# Side-chain swaps in a minibinder against a putative anti-sigma factor antagonist

The target is a putative anti-sigma factor antagonist from Ilumatobacter.

Target sequence: MREPSGQLDLEIVVRGEIGHPRAELRVAGEFDRLQVGRFDKAATALSEAIEQLTVDLSRTTIIDSAALGSLVRLRHALDRRGCTLRVVVATPFQETVLRVSGLFDFLGVEVGDRP

Starting binder: SEEEESERNKEQLRRMMRNARKDPDDFADFFSPREFYERLSRYYSALEEKGENRDGITLEDVREAMREALEQ

Structure prediction before any mutation:
């Protein structure tokens, strides 16, 4: 059975040592204009209680301009809270998009080797 | 497969161009749809000059995606 195209799937993993809480927001499927509202709500809710948020895009099949805008807004919101942002990508195309858009360093992008 | 990944990348490219044109305010302060296209064109043009390709996207794919976005 294949993962359905056209849907956004968000998985939340909360981690960290005592006093240094962290969370991962794992994104799968299509992260586009129709889905940014769900992403924004989840990321905002997580950011209120953690010192680092990792957004893992490695299973994302579609990312568009609305998704990039959402990540930019998230970075600004996290800065105001003193929460560090990391964004993980896994494909050459995802990396290209973030570098070309000028967002690679701004979003703290890391290229992952997803198992 | 490489062909499936390449087709996904092309679909993502087309959607990014289309959405960037329709909803330019999605990009806060970092770039405009026109700037995004120009940067992407420069990137793939440079790759073609070097004979490199890492994602199956060609410069022609970039140009076609922008053309489609402008036509609405």
């Amino acid at each position: 059975m294949r993962e359905p195209s056209g849907q956004l799937d968000l998985e939340i993993v909360v981690r960290g040592e005592i006093g240094h809480p962290r969370a991962e927001l794992r994104v799968a499927g299509e992260f586009d204009r129709l889905q940014v509202g769900r992403f924004d709500k989840a990321a905002t809710a997580l950011s209120e209680a953690i010192e680092q948020l990792t957004v893992d895009l490695s299973r994302t099949t579609i990312i568009d301009s609305a998704a990039l805008g959402s990540l930019v807004r998230l970075r600004h919101a996290l800065d105001r809270r003193g929460c560090t942002l990391r964004v993980v990508v896994a494909t050459p195309f995802q990396e290209t998009v973030l570098r070309v858009s000028g967002l690679f360093d701004f979003l703290g992008v890391e290229v992952g080797d997803r198992p | 497969s490489e062909e499936e990944e390449s087709e996904r990348n092309k679909e993502q490219l087309r959607r990014m161009m289309r959405n960037a044109r329709k909803d330019p305010d999605d990009f806060a302060d970092f770039f405009s749809p026109r700037e995004f296209y120009e940067r992407l064109s420069r990137y793939y043009s440079a790759l073609e000059e070097k004979g490199e390709n890492r994602d199956g996207i060609t410069l022609e794919d970039v140009r076609e995606a922008m053309r489609e976005a402008l036509e609405q």

Nothing here has been measured: structures and effects on binding alike are a model's predictions.

## Charged contacts and the Thr96–Val100 surface

Q: What does p.Leu13His/p.Arg15Val do to the starting binder, the first parent?

A: It is predicted to be strongly deleterious. The parent's Arg15 forms salt bridges with target Glu30 and Asp32, while its Leu13 only grazes target Phe93. The variant cannot be placed reliably; losing the charge pairs is a plausible cause.

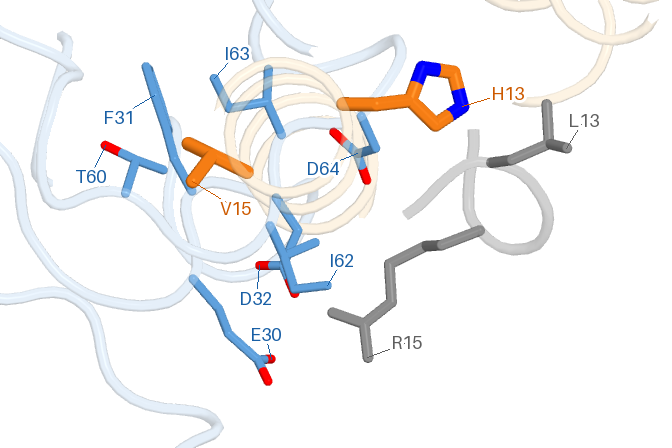
p.Leu13His/p.Arg15Val overlaid on the parent's pose near target Glu30, Asp32 and Ile62, with old side chains gray, new ones orange and target residues blue. These views use one predicted model apiece and draw its polar contacts as dashes; the text follows the consensus of the predictions, so the two can differ.

Q: How does p.Arg15Trp/p.Asp23Leu fare?

A: The prediction is deleterious. Binder Arg15 gives up its salt bridges, and binder Asp23 its bridge to target Arg33. Their uncharged replacements hardly reach the target, suggesting that hydrophobic bulk is a poor substitute here.

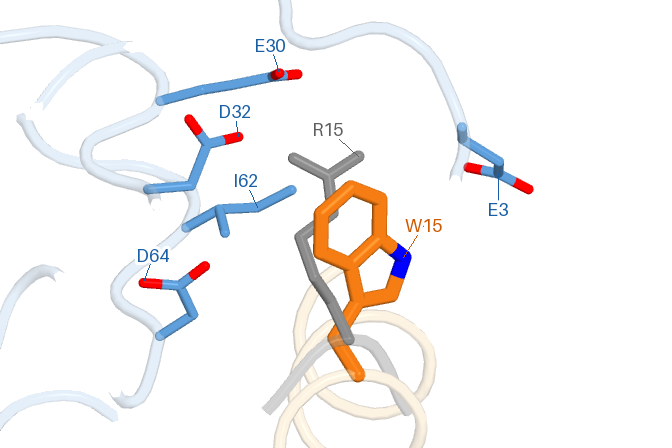
p.Arg15Trp near target Glu3, Glu30, Asp32 and Asp64.

Q: What about p.Ala20Arg/p.Arg39Leu?

A: This pair is predicted to be strongly deleterious, and its binding mode is uncertain. Leucine cannot supply a side-chain hydrogen bond to replace binder Arg39's link to the target's Val100 backbone. Arginine may also crowd target Ser65, which binder Ala20 just brushes.

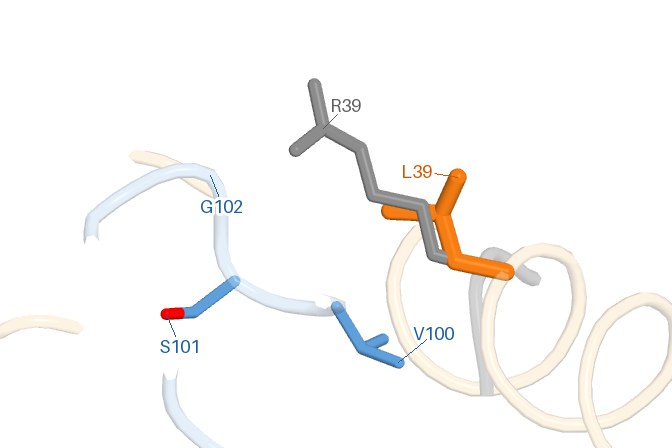
p.Arg39Leu near target Val100, Ser101 and Gly102.

Q: What follows from p.Tyr43Leu/p.Asp55Glu?

A: A deleterious effect is predicted. In the parent, Tyr43 hydrogen-bonds to target Thr96 and Asp55 rests against target Phe93. Leucine lacks the hydroxyl, which may matter, but there is no dependable pose to confirm it.

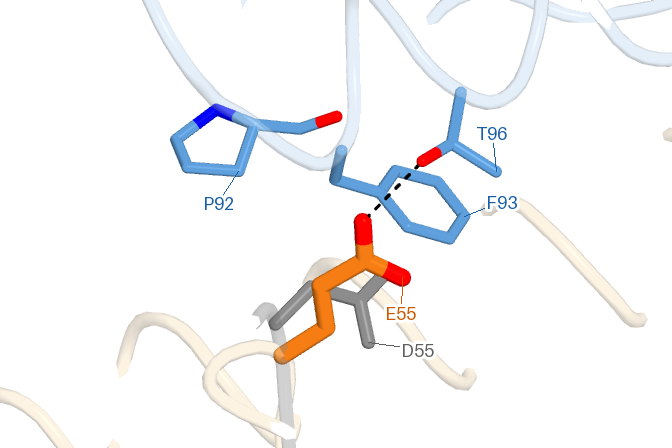
p.Asp55Glu near target Pro92, Phe93 and Thr96.

## Around target Ser65 and its hydrophobic neighbours

Q: What does p.Asn19Ser do on its own?

A: It is predicted to be beneficial, and this variant becomes the parent. Binder Asn19 hydrogen-bonds to target Asp64. Serine stays against Asp64 but bonds instead to target Ser65, through both backbone and side chain. The shorter residue probably lets the first helix settle closer there.

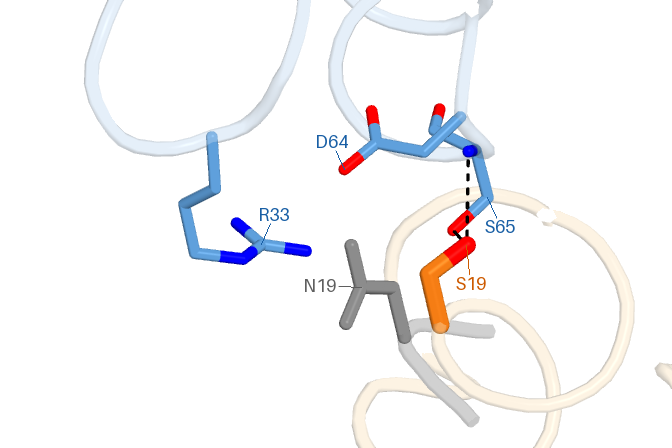
p.Asn19Ser near target Arg33, Asp64 and Ser65.

Q: How does p.Ser19Gln/p.Ala20Phe/p.Phe27Tyr/p.Tyr44Arg compare?

A: It is predicted to be strongly deleterious. Binder Gln19 trades the bonds to target Ser65 for one to Asp64, and binder Tyr27 loses touch with target Leu68. New contacts, from binder Phe20 to target Ser65 and binder Arg44 to target Thr96, apparently do not compensate.

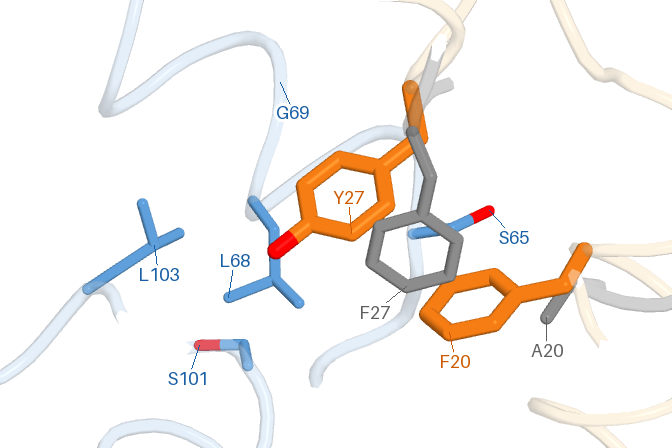
p.Ala20Phe/p.Phe27Tyr near target Ser65, Leu68 and Gly69.

Q: And p.Asn9Gln/p.Asp23Tyr/p.Phe36Pro/p.Tyr43Phe?

A: The set is predicted to be strongly deleterious, leaving no trustworthy pose. Proline removes the binder ring lying on target Val97 and Val100 and may distort the third helix. Binder Phe43 lacks the hydroxyl that bonds to target Thr96. No single swap can be blamed.

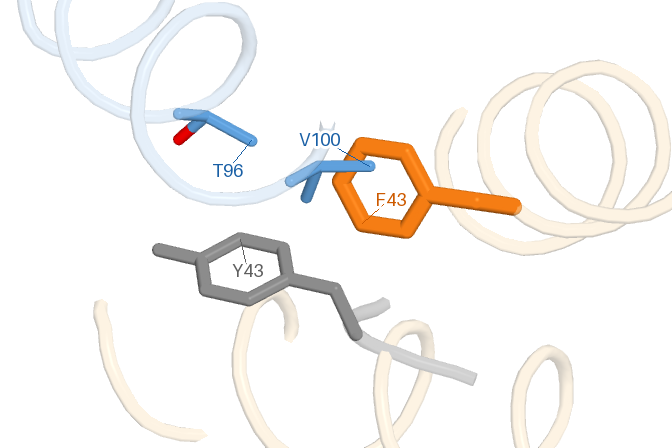
p.Tyr43Phe overlaid on the parent's pose near target Thr96 and Val100.

Q: What comes of p.Glu11Asp/p.Phe30Leu/p.Phe36Ala/p.Ile57Met?

A: The predicted effect is strongly deleterious. The parent's Phe30 covers target Val72 and Leu103, and its Phe36 covers target Val97 and Val100. Shrinking both plausibly leaves this hydrophobic surface underfilled, though the variant's placement is unresolved.

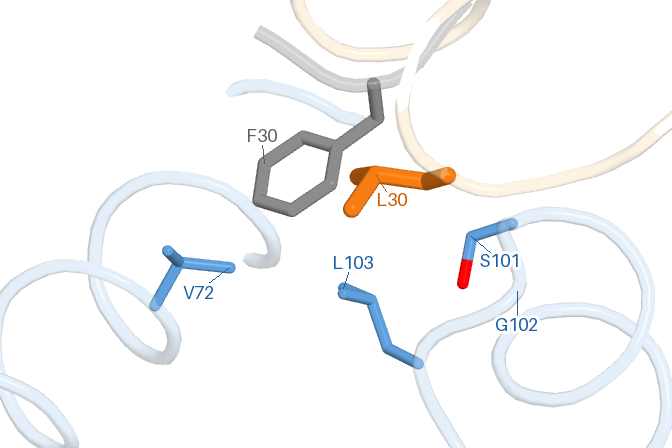
p.Phe30Leu near target Val72 and Leu103.

Q: What happens with p.Asp26Lys/p.Leu40Glu?

A: These swaps are predicted to be strongly deleterious. The parent's Asp26 pairs with target Arg33 and hydrogen-bonds to target Ser65 and Ala66, while its Leu40 lies on target Val100. No reliable complex emerges, but lysine would face a like charge and glutamate a nonpolar surface.

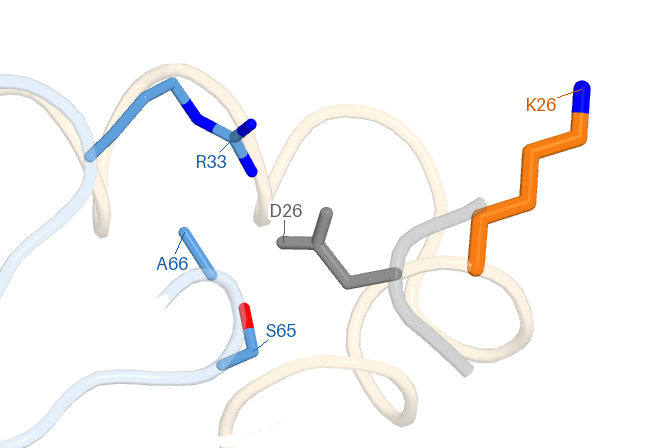
p.Asp26Lys overlaid on the parent's pose near target Arg33, Ser65 and Ala66.

## Target Phe93, the Thr61–Ile63 loop and Arg33

Q: How does p.Gln12His/p.Tyr43His/p.Arg54Pro/p.Ile57Val fare?

A: It is predicted to be beneficial, and all four swaps carry forward. Where binder Gln12 offers only packing, His12 hydrogen-bonds to the backbone of target Thr61 and Ile63. Binder His43 keeps the bond to target Thr96, and binder Val57 stays on target Phe93. Binder Pro54 gives up a salt bridge to target Glu95 but removes a positive charge near target Arg114. The new bonds and eased repulsion may both contribute.

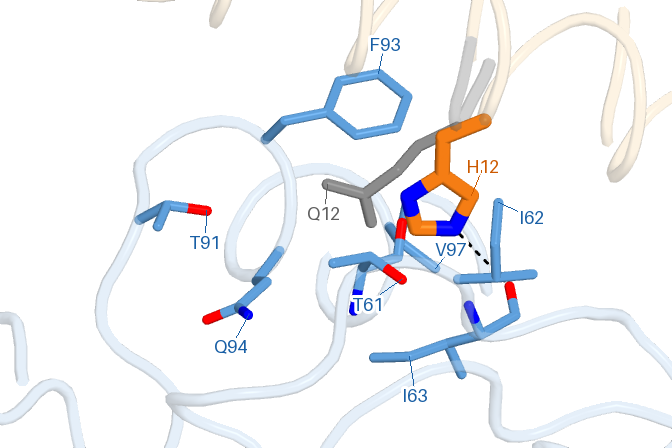
p.Gln12His near target Thr61, Ile62, Ile63 and Phe93.

Q: What about p.Asn9Ile/p.Leu13Thr/p.Phe31His/p.Arg39Leu?

A: A strongly deleterious result is predicted. The parent's Asn9 touches target Phe93, its Phe31 meets target Ser101, and its Arg39 bonds to the target's Val100 backbone. As in the earlier variant carrying Leu39, the pose is uncertain, which casts suspicion on that swap without isolating it.

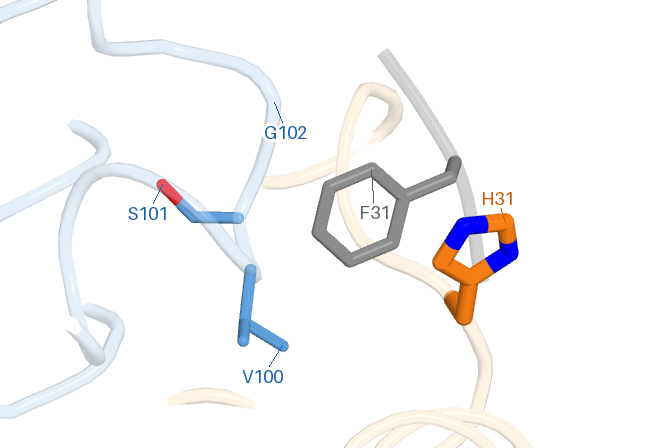
p.Phe31His overlaid on the parent's pose near target Val100, Ser101 and Gly102.

Q: What does p.Asp23Tyr/p.Lys50Arg do?

A: The pair is predicted to be beneficial and joins the parent. Binder Tyr23 lies against target Arg33 without aspartate's salt bridge, perhaps because aromatic rings suit arginine's flat, charged tip. Binder position 50 makes no lasting contact either way, so tyrosine is the likelier contributor.

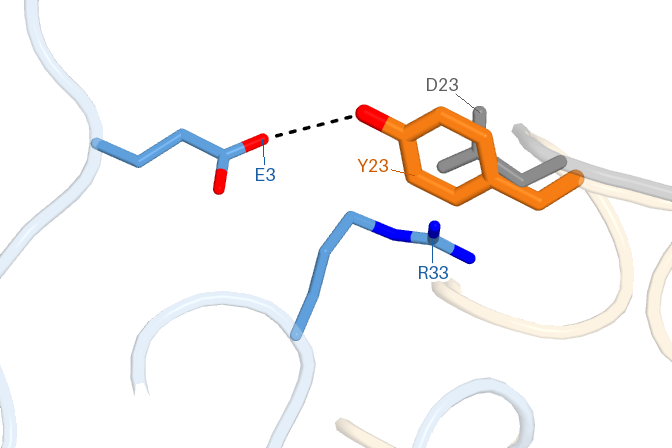
p.Asp23Tyr near target Glu3 and Arg33.

Q: And p.Tyr23Gly/p.Leu40Gln?

A: This variant is predicted to be strongly deleterious. Binder Gly23 scarcely reaches target Arg33, which also loses its salt bridge to binder Asp26. Binder Gln40 still meets target Val100, but a polar amide probably suits it less than leucine does.

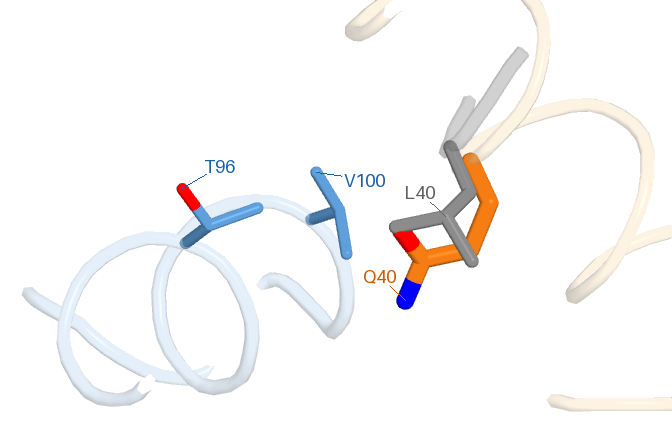
p.Leu40Gln near target Thr96 and Val100.

## Across the target's helices

Q: What follows from p.Ala20Asp/p.Phe27Leu/p.Leu40Phe/p.Asp55Glu?

A: The prediction is deleterious. Binder Phe40 adds packing against target Phe93 and Thr96, and binder Glu55 bonds to that threonine. However, binder residue 27 shifts from target Ser65 to Gly69 and Val72, and the binder's Met16 and Tyr23 lose contacts. Gains on one side may come at the other's expense.

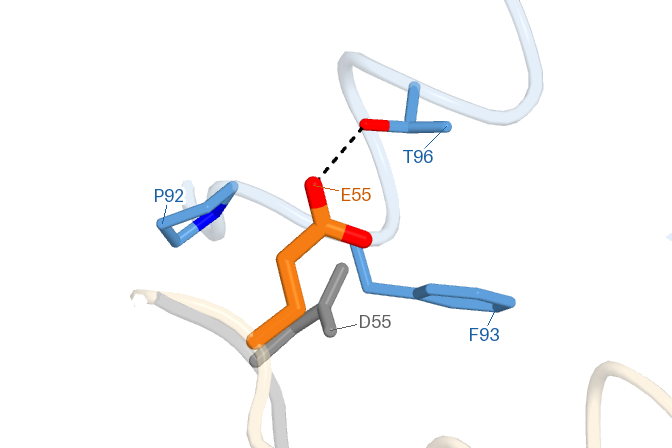
p.Asp55Glu near target Pro92, Phe93 and Thr96.

Q: How does p.Met16Leu/p.Phe31Ile compare?

A: It is predicted to be beneficial and becomes the parent. Binder Leu16 keeps methionine's contacts with target Asp64 and Ser65 and exchanges target Leu68 for Val97, while binder Phe30 picks up Leu68. Binder Ile31 stays on target Ser101. The binder's Ser19 and Ala20 gain hydrogen bonds to target Ser65, suggesting a snugger fit that cannot be credited to either swap alone.

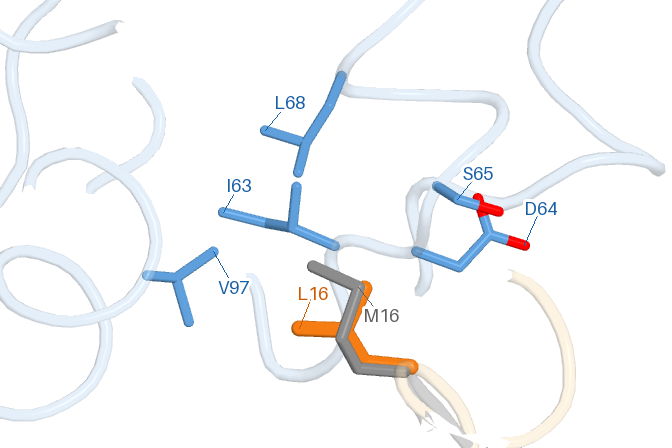
p.Met16Leu near target Asp64, Ser65, Leu68 and Val97.

Q: What comes of p.Glu5Arg/p.Ser19Gln/p.Asp26Gln/p.Phe30Tyr?

A: Together they are predicted to be strongly deleterious. Salt bridges vanish between binder Glu5 and target Arg114, and between binder Asp26 and target Arg33. Binder Gln19 drops serine's bonds to target Ser65, and a new bond to that residue from binder Tyr30 seems insufficient to make up the losses.

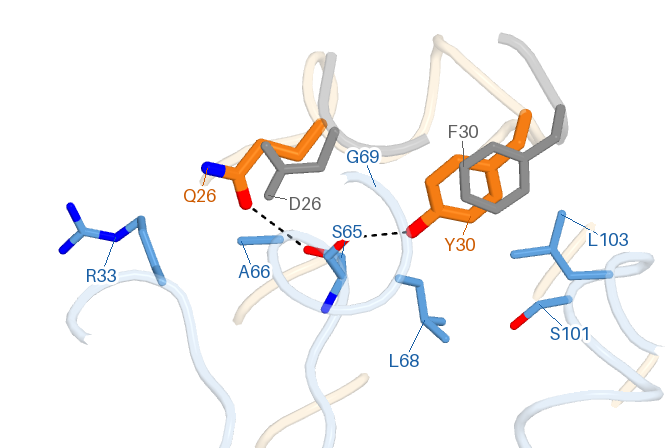
p.Asp26Gln/p.Phe30Tyr near target Arg33, Ser65, Ala66 and Leu68.

## The whole interface

The best design carries p.Gln12His/p.Met16Leu/p.Asn19Ser/p.Asp23Tyr/p.Phe31Ile/p.Tyr43His/p.Lys50Arg/p.Arg54Pro/p.Ile57Val. Relative to the start, the combination is predicted to be strongly beneficial, with a confidently modelled interface.

Final binder: SEEEESERNKEHLRRLMRSARKYPDDFADFISPREFYERLSRHYSALEERGENPDGVTLEDVREAMREALEQ

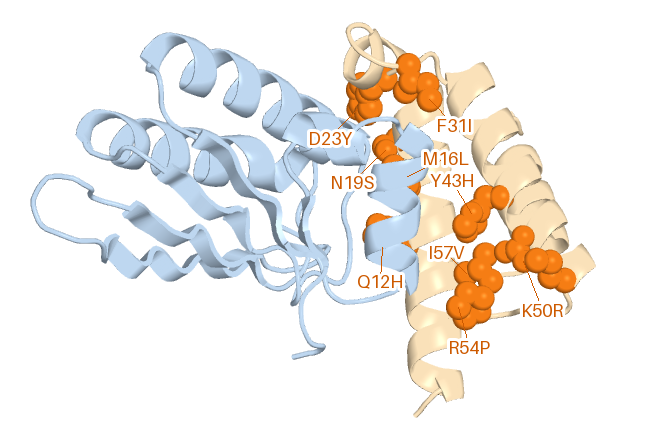
The final complex, with the target pale blue, the binder pale orange and side chains that differ from the start as orange spheres.

The predictions favor a close polar fit around target Ser65: serine at binder position 19, the only swap tested alone, with a small alanine at 20 and aspartate at 26. They also favor complementary charges, with binder Arg15 facing target Glu30 and Asp32, binder Asp26 facing target Arg33, and binder Glu5 facing target Arg114. At binder position 23, tyrosine can stand in for a charge.

Nonpolar binder residues at 16, 27, 30, 36 and 40 cover target Leu68, Val72, Val97, Val100 and Leu103. Around them, the favored design hydrogen-bonds to the target's backbone through His12 and Arg39, and to target Thr96 through His43.

The changes to avoid are inferred from combined swaps, so each is tentative. In the binder, the predictions disfavor larger residues at 19 and 20, loss of charge at 15, 26 or 39, loss of the ring at 36, and polar side chains at 40. Added contacts do not ensure a predicted gain when those around target Ser65 and Arg33 are lost.